Nanobody substitutions against a Shewanella DEAD/DEAH box helicase

The target was a DEAD/DEAH box helicase from Shewanella, possibly a single domain of it. The modelled site combined loops with parts of neighbouring helices and strands.

Target sequence: MQLRKWQSECVNRTLKHFNTQHRHFLCLATPGAGKTIMAAEVAAQLLEEGLIDFVLCFSPSINISQGIKSAFSKRLDCRFDGVIGAIGCSYTYQSMLSFNEDFWQLLKRNRVLVVFDEIHHCSGSSLDDANAWGEEILLNIQNQAEYTLALTVIRTANTGHATKQHSLVRSFLD

Starting nanobody: QVQLVESGGGLVQVGGSLRLSCVVSGSKYNINNVGWYRQAPGKRREMVADIIKPENIEYAGSVKGRFTISRDNAKKTSYLQMNNVKPEDTGVYYCRLRRGYDYWGQGTQVTVSS

This is the structural model for those sequences.
């Protein structure tokens, strides 16, 4: 898969950040910038280097989750459906409320990259269902993950322009 | 599908050496999370050698200094070199890959005789 220049730069900065003992990275991008492809490349390189064992992705809707599943399955050339034989799984944030002990054991026993897509839906003003997604559940996942990569959209209201290059930022928990 | 196949087991005399192999198929990524376990008759399966992280290898105390785990990622194969074997090393040897789930081979019998 061929990356655009900004995607390659973001991948390199993310991987360098993780290599300096920081576990959490936040990526800001313009809408339609291909953040999912970039995140899949980070996952692929961590898997190839043997730094993670499994990948989990979270997003706010079933449609976004299916798009993530397709992109990661394609880039990783593995199933991404969370059953035996898969390299990862894509969930909605709402599905976190139904996680059982098997999920927590998987997270505990493996080195997992967790990708939070559209994390701005989970910040302090979380949707009207703040308790439904559970800030405590997200913190527990973040604390147990080997690495986390959060993805969000830069809004550039002053330009009215959606194609402006994003700038890389550190994890909001760094 | 990820499949693990052990080979290289058999009869070996006390003090001898044996090399076990575990070929992993169905995975395009490196096999850095492979371990070797063994089970003697009537006993629980126990860890023999395990790669915890790419840079961290653990051995059971009873085999330390005698057994060596290694891997060849180009061949997707893990090796367990068993030197100076003892009767208590007799058992079925299994390889395990951790990739979200644990994947186990079918096992290969090692029998140490005097």
């Amino acid at each position: 898969m061929q990356l655009r220049k900004w995607q390659s730069e973001c991948v390199n900065r993310t991987l360098k950040h993780f290599n300096t003992q920081h576990r959490h990275f936040l990526c800001l991008a313009t809408p339609g910038a291909g953040k999912t492809i970039m995140a899949a490349e980070v996952a692929a390189q961590l898997l190839e280097e043997g730094l993670i064992d499994f990948v989990l992705c979270f997003s706010p809707s079933i449609n976004i989750s299916q798009g993530i599943k397709s992109a990661f399955s394609k880039r990783l050339d593995c199933r991404f459906d969370g059953v035996i034989g898969a390299i990862g799984c894509s969930y909605t944030y709402q599905s976190m409320l139904s996680f059982n002990e098997d999920f927590w054991q998987l997270l505990k026993r493996n080195r997992v990259l967790v990708v939070f897509d559209e994390i701005h839906h989970c910040s302090g003003s979380s949707l009207d269902d703040a308790n439904a997604w559970g800030e405590e559940i997200l913190l527990n996942i973040q604390n147990q993950a080997e690495y986390t990569l959060a993805l969000t959209v830069i809004r550039t209201a002053n330009t009215g322009h959606a194609t402006k290059q994003h700038s890389l930022v550190r994890s909001f928990l760094d | 599908q990820v499949q693990l196949v052990e080979s290289g087991g058999g009869l070996v005399q006390v003090g001898g050496s044996l090399r076990l192999s575990c070929v992993v198929s169905g995975s395009k990524y490196n096999i850095n999370n492979v371990g070797w376990y063994r089970q003697a008759p009537g006993k629980r399966r126990e860890m023999v050698a395990d790669i915890i992280k790419p840079e961290n290898i653990e051995y059971a105390g009873s085999v330390k200094g005698r057994f060596t785990i290694s891997r060849d990622n180009a061949k997707k194969t893990s090796y367990l070199q068993m030197n100076n074997v003892k009767p208590e090393d007799t058992g079925v040897y299994y390889c395990r890959l951790r990739r979200g789930y644990d994947y186990w081979g079918q096992g290969t019998q090692v029998t140490v005789s005097s």

The structures and binding effects were all computed, not measured, and may be mistaken. Numbering runs sequentially along each chain, not by an antibody scheme, and residues are the binder's unless assigned to the target. Each round modified the best design so far, called the reference.

When Pro54 to Ala and Gly100 to Met were introduced in round 1, the predicted complex was far tighter. In CDR3, Gly100 had offered a backbone hydrogen bond to target Asn110, whereas Met100 lay against target Phe54, Gly82, Tyr91 and Leu106. The pose shifted, and CDR2 position 54 moved from target Gly50 to target Arg111. Covering a hydrophobic patch with methionine plausibly helped, though neither substitution was tested alone. Both were kept.

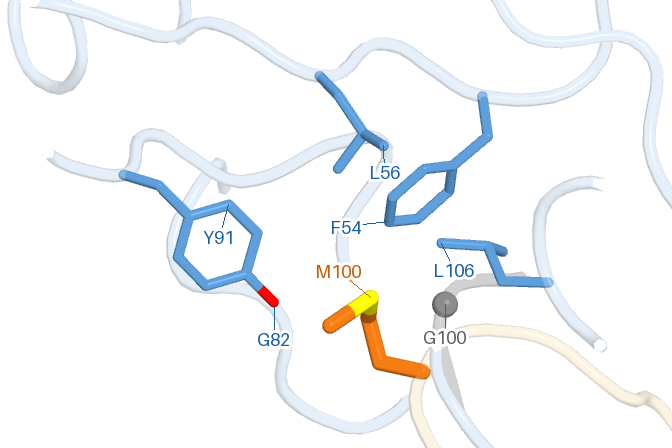
Gly100 to Met near target Phe54, Tyr91 and Leu106, with the old binder laid onto the new pose (old side chain gray, new orange, target residues blue). Only one of the repeated predictions is pictured each time, with dashes for its possible hydrogen bonds; the description keeps to bonds found in a majority of the models.

Predicted affinity following Asn30 to Gly and Arg99 to Trp in round 2 turned out lower. Position 30 in CDR1 had no stable contact either way. In CDR3, Trp99 still touched target Phe54 and Leu106, but traded arginine's hydrogen bonds to target Asp53 and Asn110 for one to the target Val83 backbone. Met100 lost target Phe54 and Leu106. Either substitution could have been responsible, and neither was kept.

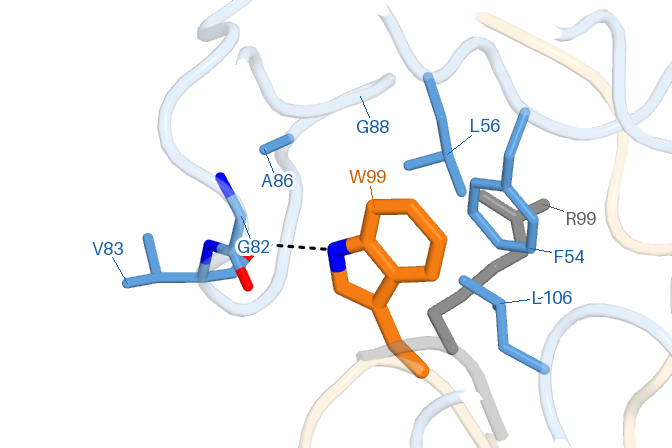
Arg99 to Trp near target Phe54, Val83 and Leu106.

In round 3, Asn33 to Asp with Ile52 to Glu was predicted to weaken binding greatly. Asn33 in CDR1 had hydrogen-bonded to target Asn110 and the target Arg109 backbone, while Ile52 in CDR2 rested on that arginine. Aspartate's side chain cannot donate a hydrogen bond, which may have mattered, but the variant could not be placed reliably and was dropped.

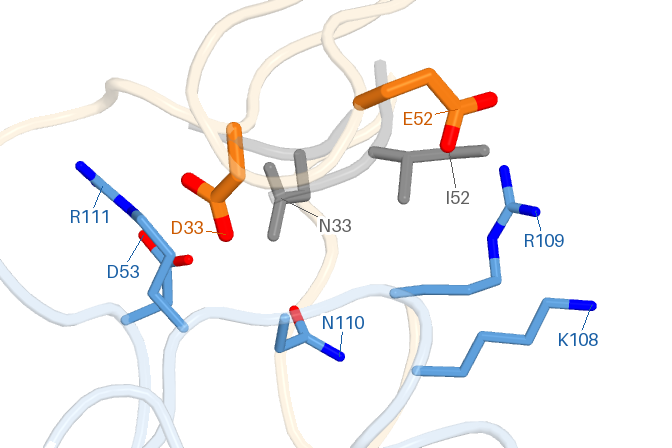
Asn33 to Asp and Ile52 to Glu near target Arg109 and Asn110.

For Asn32 to Tyr with Tyr101 to Ser in round 4, predicted binding was far lower. Asn32 in CDR1 had hydrogen-bonded to target Asp53, and Tyr101 in CDR3 had covered target Gly82 and Val83. Losing either interaction might explain the result, but no dependable pose emerged. The reference stood.

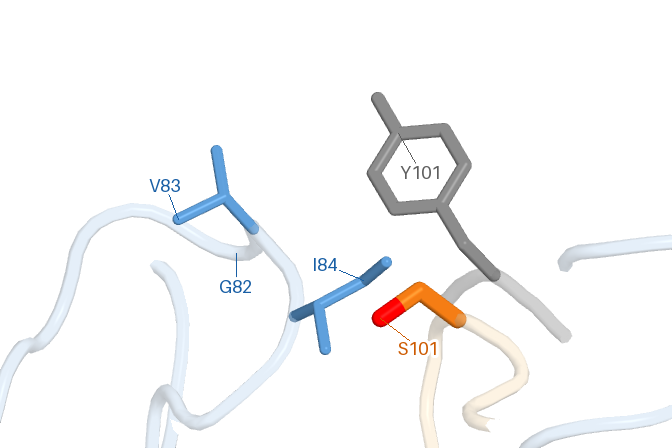
Tyr101 to Ser, laid onto the earlier pose, near target Gly82, Val83 and Ile84.

The round 5 variant carried Arg98 to Val in CDR3; its predicted affinity roughly matched the reference. Valine preserved the packing against target Arg109 and the backbone hydrogen bond to target Asn110. It removed a positive charge beside target Arg109, but binder Arg96 now sat near that residue, perhaps cancelling the relief. The reference was unchanged.

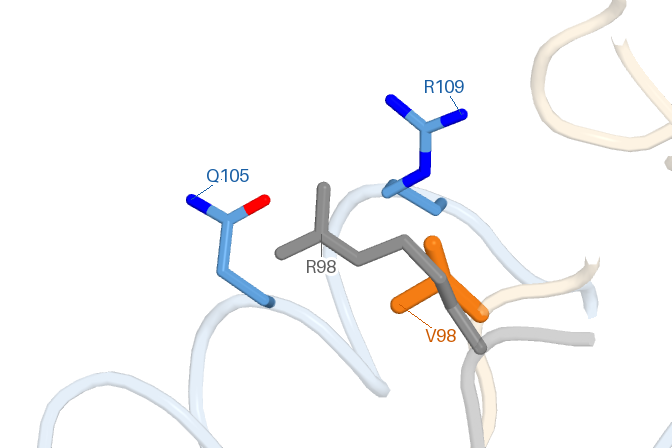
Arg98 to Val near target Gln105 and Arg109.

When Tyr103 to Pro was introduced into CDR3 in round 6, the modelled complex was weaker. Both residues touched target Ile84, but Tyr29 lost target Ile87 and Met100 lost target Leu106. Proline's constrained backbone may have disturbed the fit beyond its own position. It was discarded.

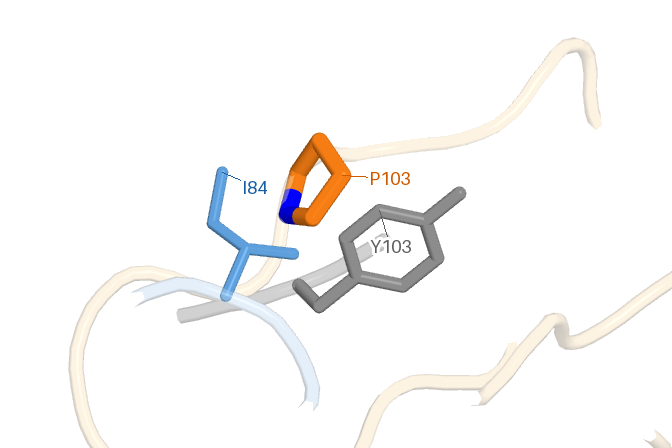
Tyr103 to Pro beside target Ile84.

Computed affinity following Arg99 to Gly in round 7 came out lower. Glycine only grazed target Phe54 and Leu106 and lacked arginine's hydrogen bonds, suggesting that this spot needed a substantial side chain. A new salt bridge from Lys28 to target Asp77 apparently did not compensate, and the reference stood.

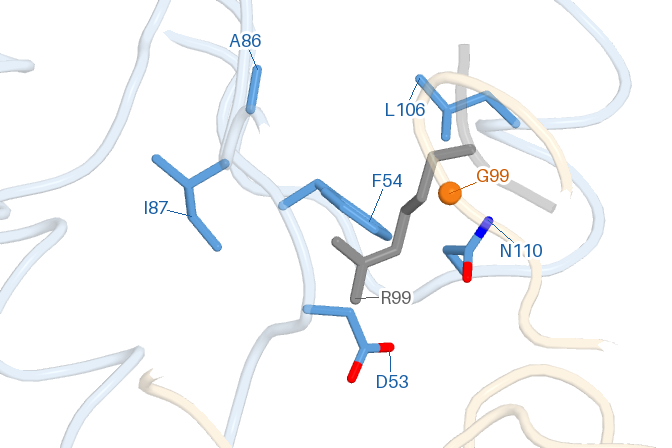
Arg99 to Gly near target Asp53, Phe54, Leu106 and Asn110.

In round 8, Tyr29 to Asp was predicted to weaken binding sharply. This CDR1 tyrosine had nestled against target Leu47, Leu76, Cys78 and Ile87 and hydrogen-bonded to the target Leu76 backbone. A short, charged side chain probably suited that nonpolar surface poorly. The variant gave no reliable pose and was dropped.

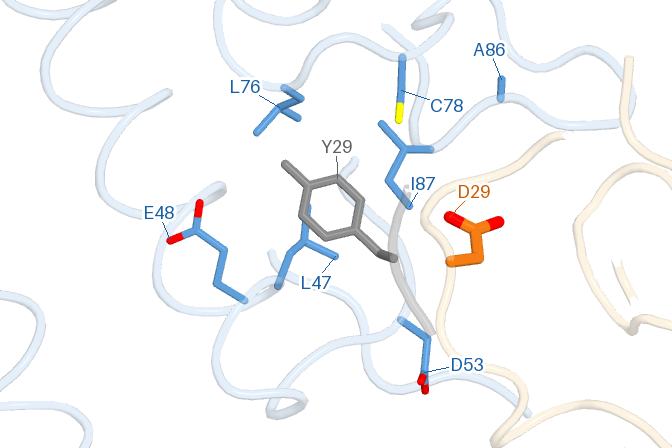
Tyr29 to Asp, laid onto the earlier pose, near target Leu47, Leu76, Cys78 and Ile87.

For Lys53 to Leu in round 9, computed binding was far lower. This CDR2 lysine had stretched along target Lys108 through Arg111 and hydrogen-bonded to the backbones of target Leu107, Arg109 and Gln144. Leucine is shorter and has no side-chain amine to offer backbone carbonyls, a likely cause, although the variant's placement was uncertain. Lysine stayed.

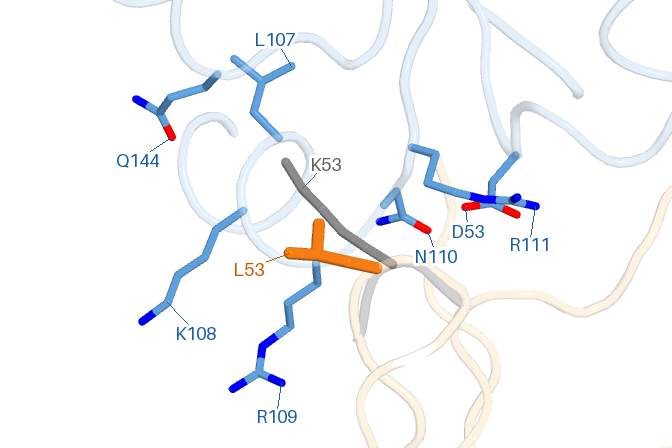
Lys53 to Leu, laid onto the earlier pose, near target Leu107 through Arg111 and Gln144.

The round 10 variant combined Arg98 to Val with Arg99 to Trp; its predicted affinity increased relative to the reference. Val98 held its contacts with target Arg109 and Asn110. Trp99 gave up arginine's hydrogen bonds but spread over target Phe54, Ile87 and Leu106, and Tyr103 gained a hydrogen bond to the target Gly85 backbone. Valine alone had changed little and tryptophan had fared worse alongside Gly30, so the ring's benefit seemed to depend on the accompanying residues. Both substitutions were carried forward.

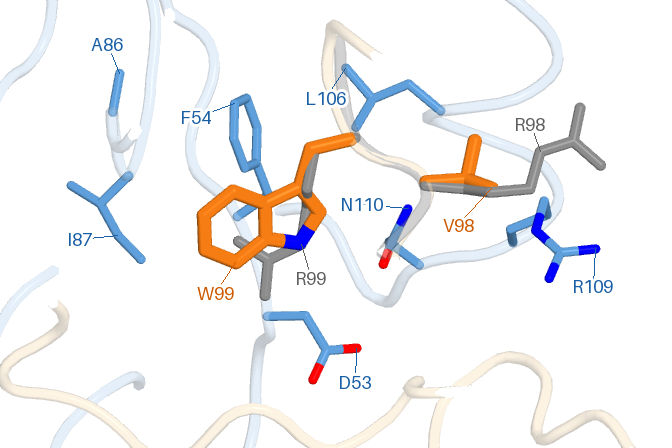
Arg98 to Val and Arg99 to Trp near target Phe54, Ile87, Leu106 and Arg109.

When Asp50 to Gln was introduced into CDR2 in round 11, the predicted complex was far weaker. Aspartate had formed a salt bridge with target Arg109, whereas neutral glutamine found no lasting partner. Val98 and Tyr103 also lost their hydrogen bonds. The charge pair probably helped anchor the binder, and aspartate was retained.

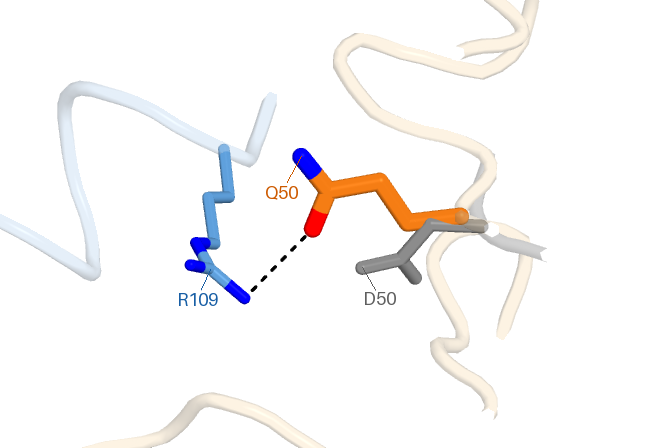
Asp50 to Gln near target Arg109.

Modelled affinity following Tyr29 to Asp and Val98 to Asp in round 12 turned out much lower. Asp29 merely brushed target Ile87. Asp98 did not pair with target Arg109 despite its opposite charge; it lost valine's contacts and just skimmed target Phe54. Since Asp29 alone had already been damaging, the effect of Asp98 remained unclear. Neither was kept.

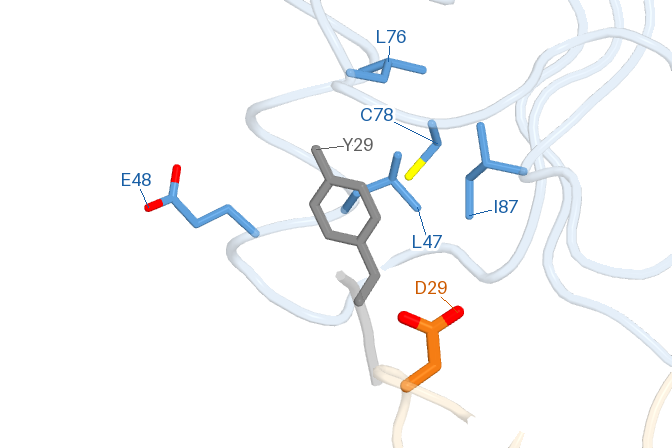
Tyr29 to Asp near target Leu47, Leu76, Cys78 and Ile87.

In round 13, Ile52 to Ser with Tyr103 to Leu was predicted to weaken binding severely. Ile52 had leaned on target Arg109, while Tyr103 had touched target Ile84 and bonded to the target Gly85 backbone. Both variants with a polar residue at 52 had now fared badly, hinting at a need for nonpolar packing, but each carried a second substitution and neither gave a trustworthy pose. The reference stood.

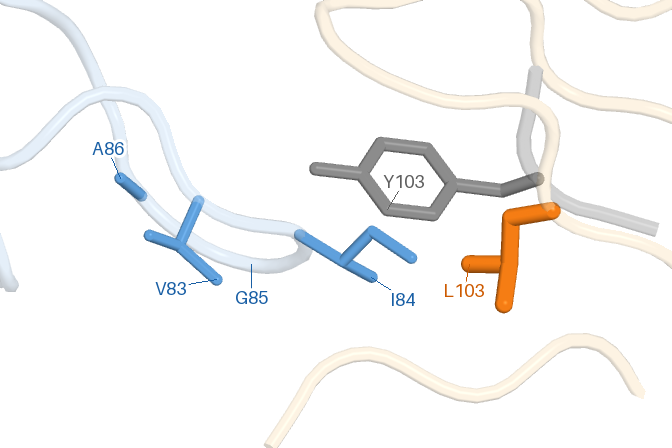
Tyr103 to Leu near target Ile84 and Gly85.

For Tyr29 to Thr in round 14, predicted binding was far lower. Threonine still reached target Ile87 but lost target Leu47, Cys78 and the hydrogen bond to target Leu76. New hydrogen bonds from Lys28 and Asn30 did not make up the difference. With an uncharged replacement also failing, tyrosine's size and reach appeared important, and it stayed.

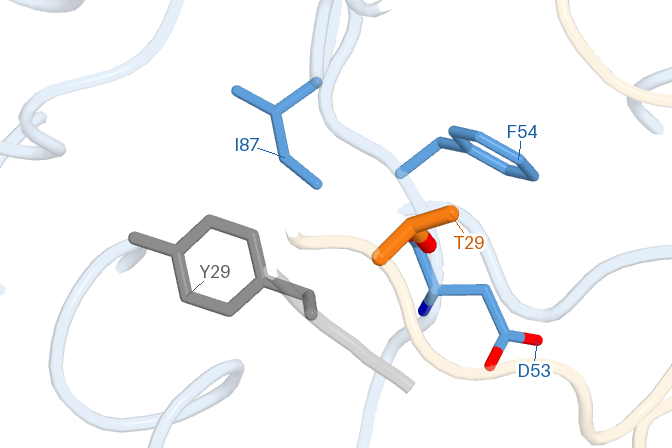
Tyr29 to Thr near target Asp53, Phe54 and Ile87, with the old binder laid onto the new pose.

The round 15 variant carried Asp50 to Gly; its computed affinity decreased steeply relative to the reference. Glycine could not form the salt bridge to target Arg109, and the binder had no convincing placement. Together with the glutamine result, this suggested a need for the negative charge. The substitution was discarded.

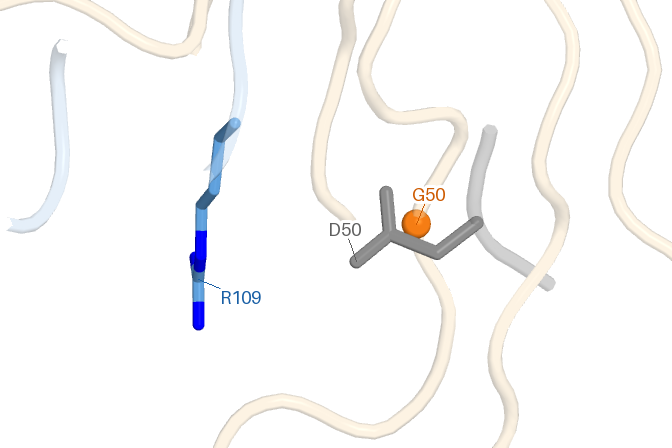
Asp50 to Gly near target Arg109.

When Tyr103 to Met was introduced in round 16, the modelled complex was tighter. Methionine gave up tyrosine's hydrogen bond but lay against target Ile84 and Gly85, while framework Val2 gained a backbone-to-backbone hydrogen bond with that glycine. Met100 left target Gly82 and picked up target Tyr91 and Leu106. The flexible side chain may have let its surroundings settle more closely. It was kept.

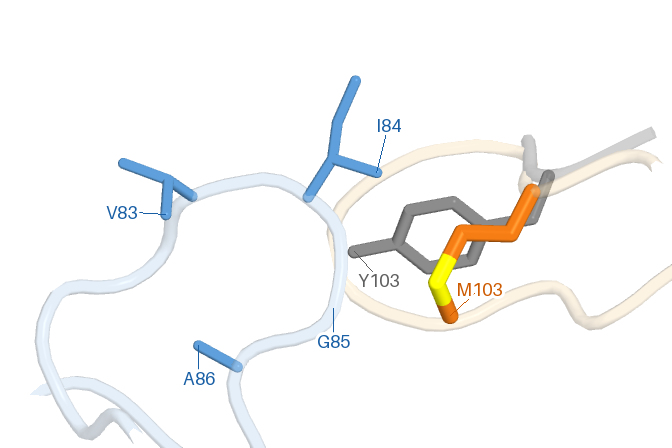
Tyr103 to Met near target Val83, Ile84 and Gly85.

That design was the best overall and was predicted to bind far better than the start. It carried Pro54 to Ala, Arg98 to Val, Arg99 to Trp, Gly100 to Met and Tyr103 to Met.

Final nanobody: QVQLVESGGGLVQVGGSLRLSCVVSGSKYNINNVGWYRQAPGKRREMVADIIKAENIEYAGSVKGRFTISRDNAKKTSYLQMNNVKPEDTGVYYCRLVWMYDMWGQGTQVTVSS

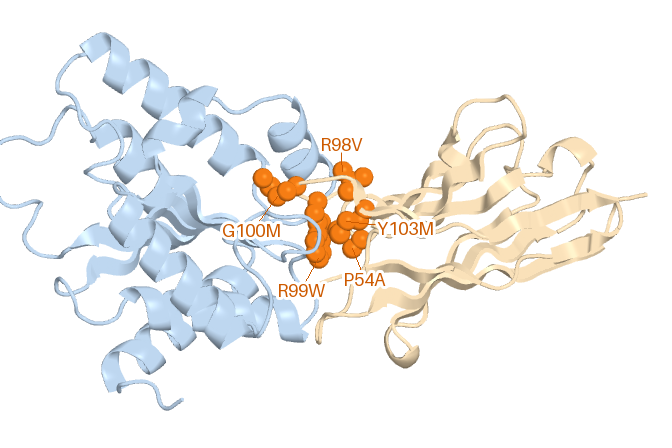
The final complex, with the target pale blue, the binder pale orange and side chains that differ from the start as orange spheres.

The predictions favored large, mostly nonpolar side chains on the target's hydrophobic surfaces: Tyr29 against target Leu47, Leu76, Cys78 and Ile87, Trp99 and Met100 over target Phe54 and Leu106, and Tyr101 and Met103 along target Val83 to Gly85. Around target Arg109 they favored a negative charge at 50 and lysine's long hydrogen-bond donor at 53, with valine accepted at 98. Asn32, Asn33, Ile52 and Tyr101 looked worth preserving, though they were only changed in pairs. The predictions argued against small residues at 29 or 99, neutral ones at 50, leucine at 53 and proline at 103.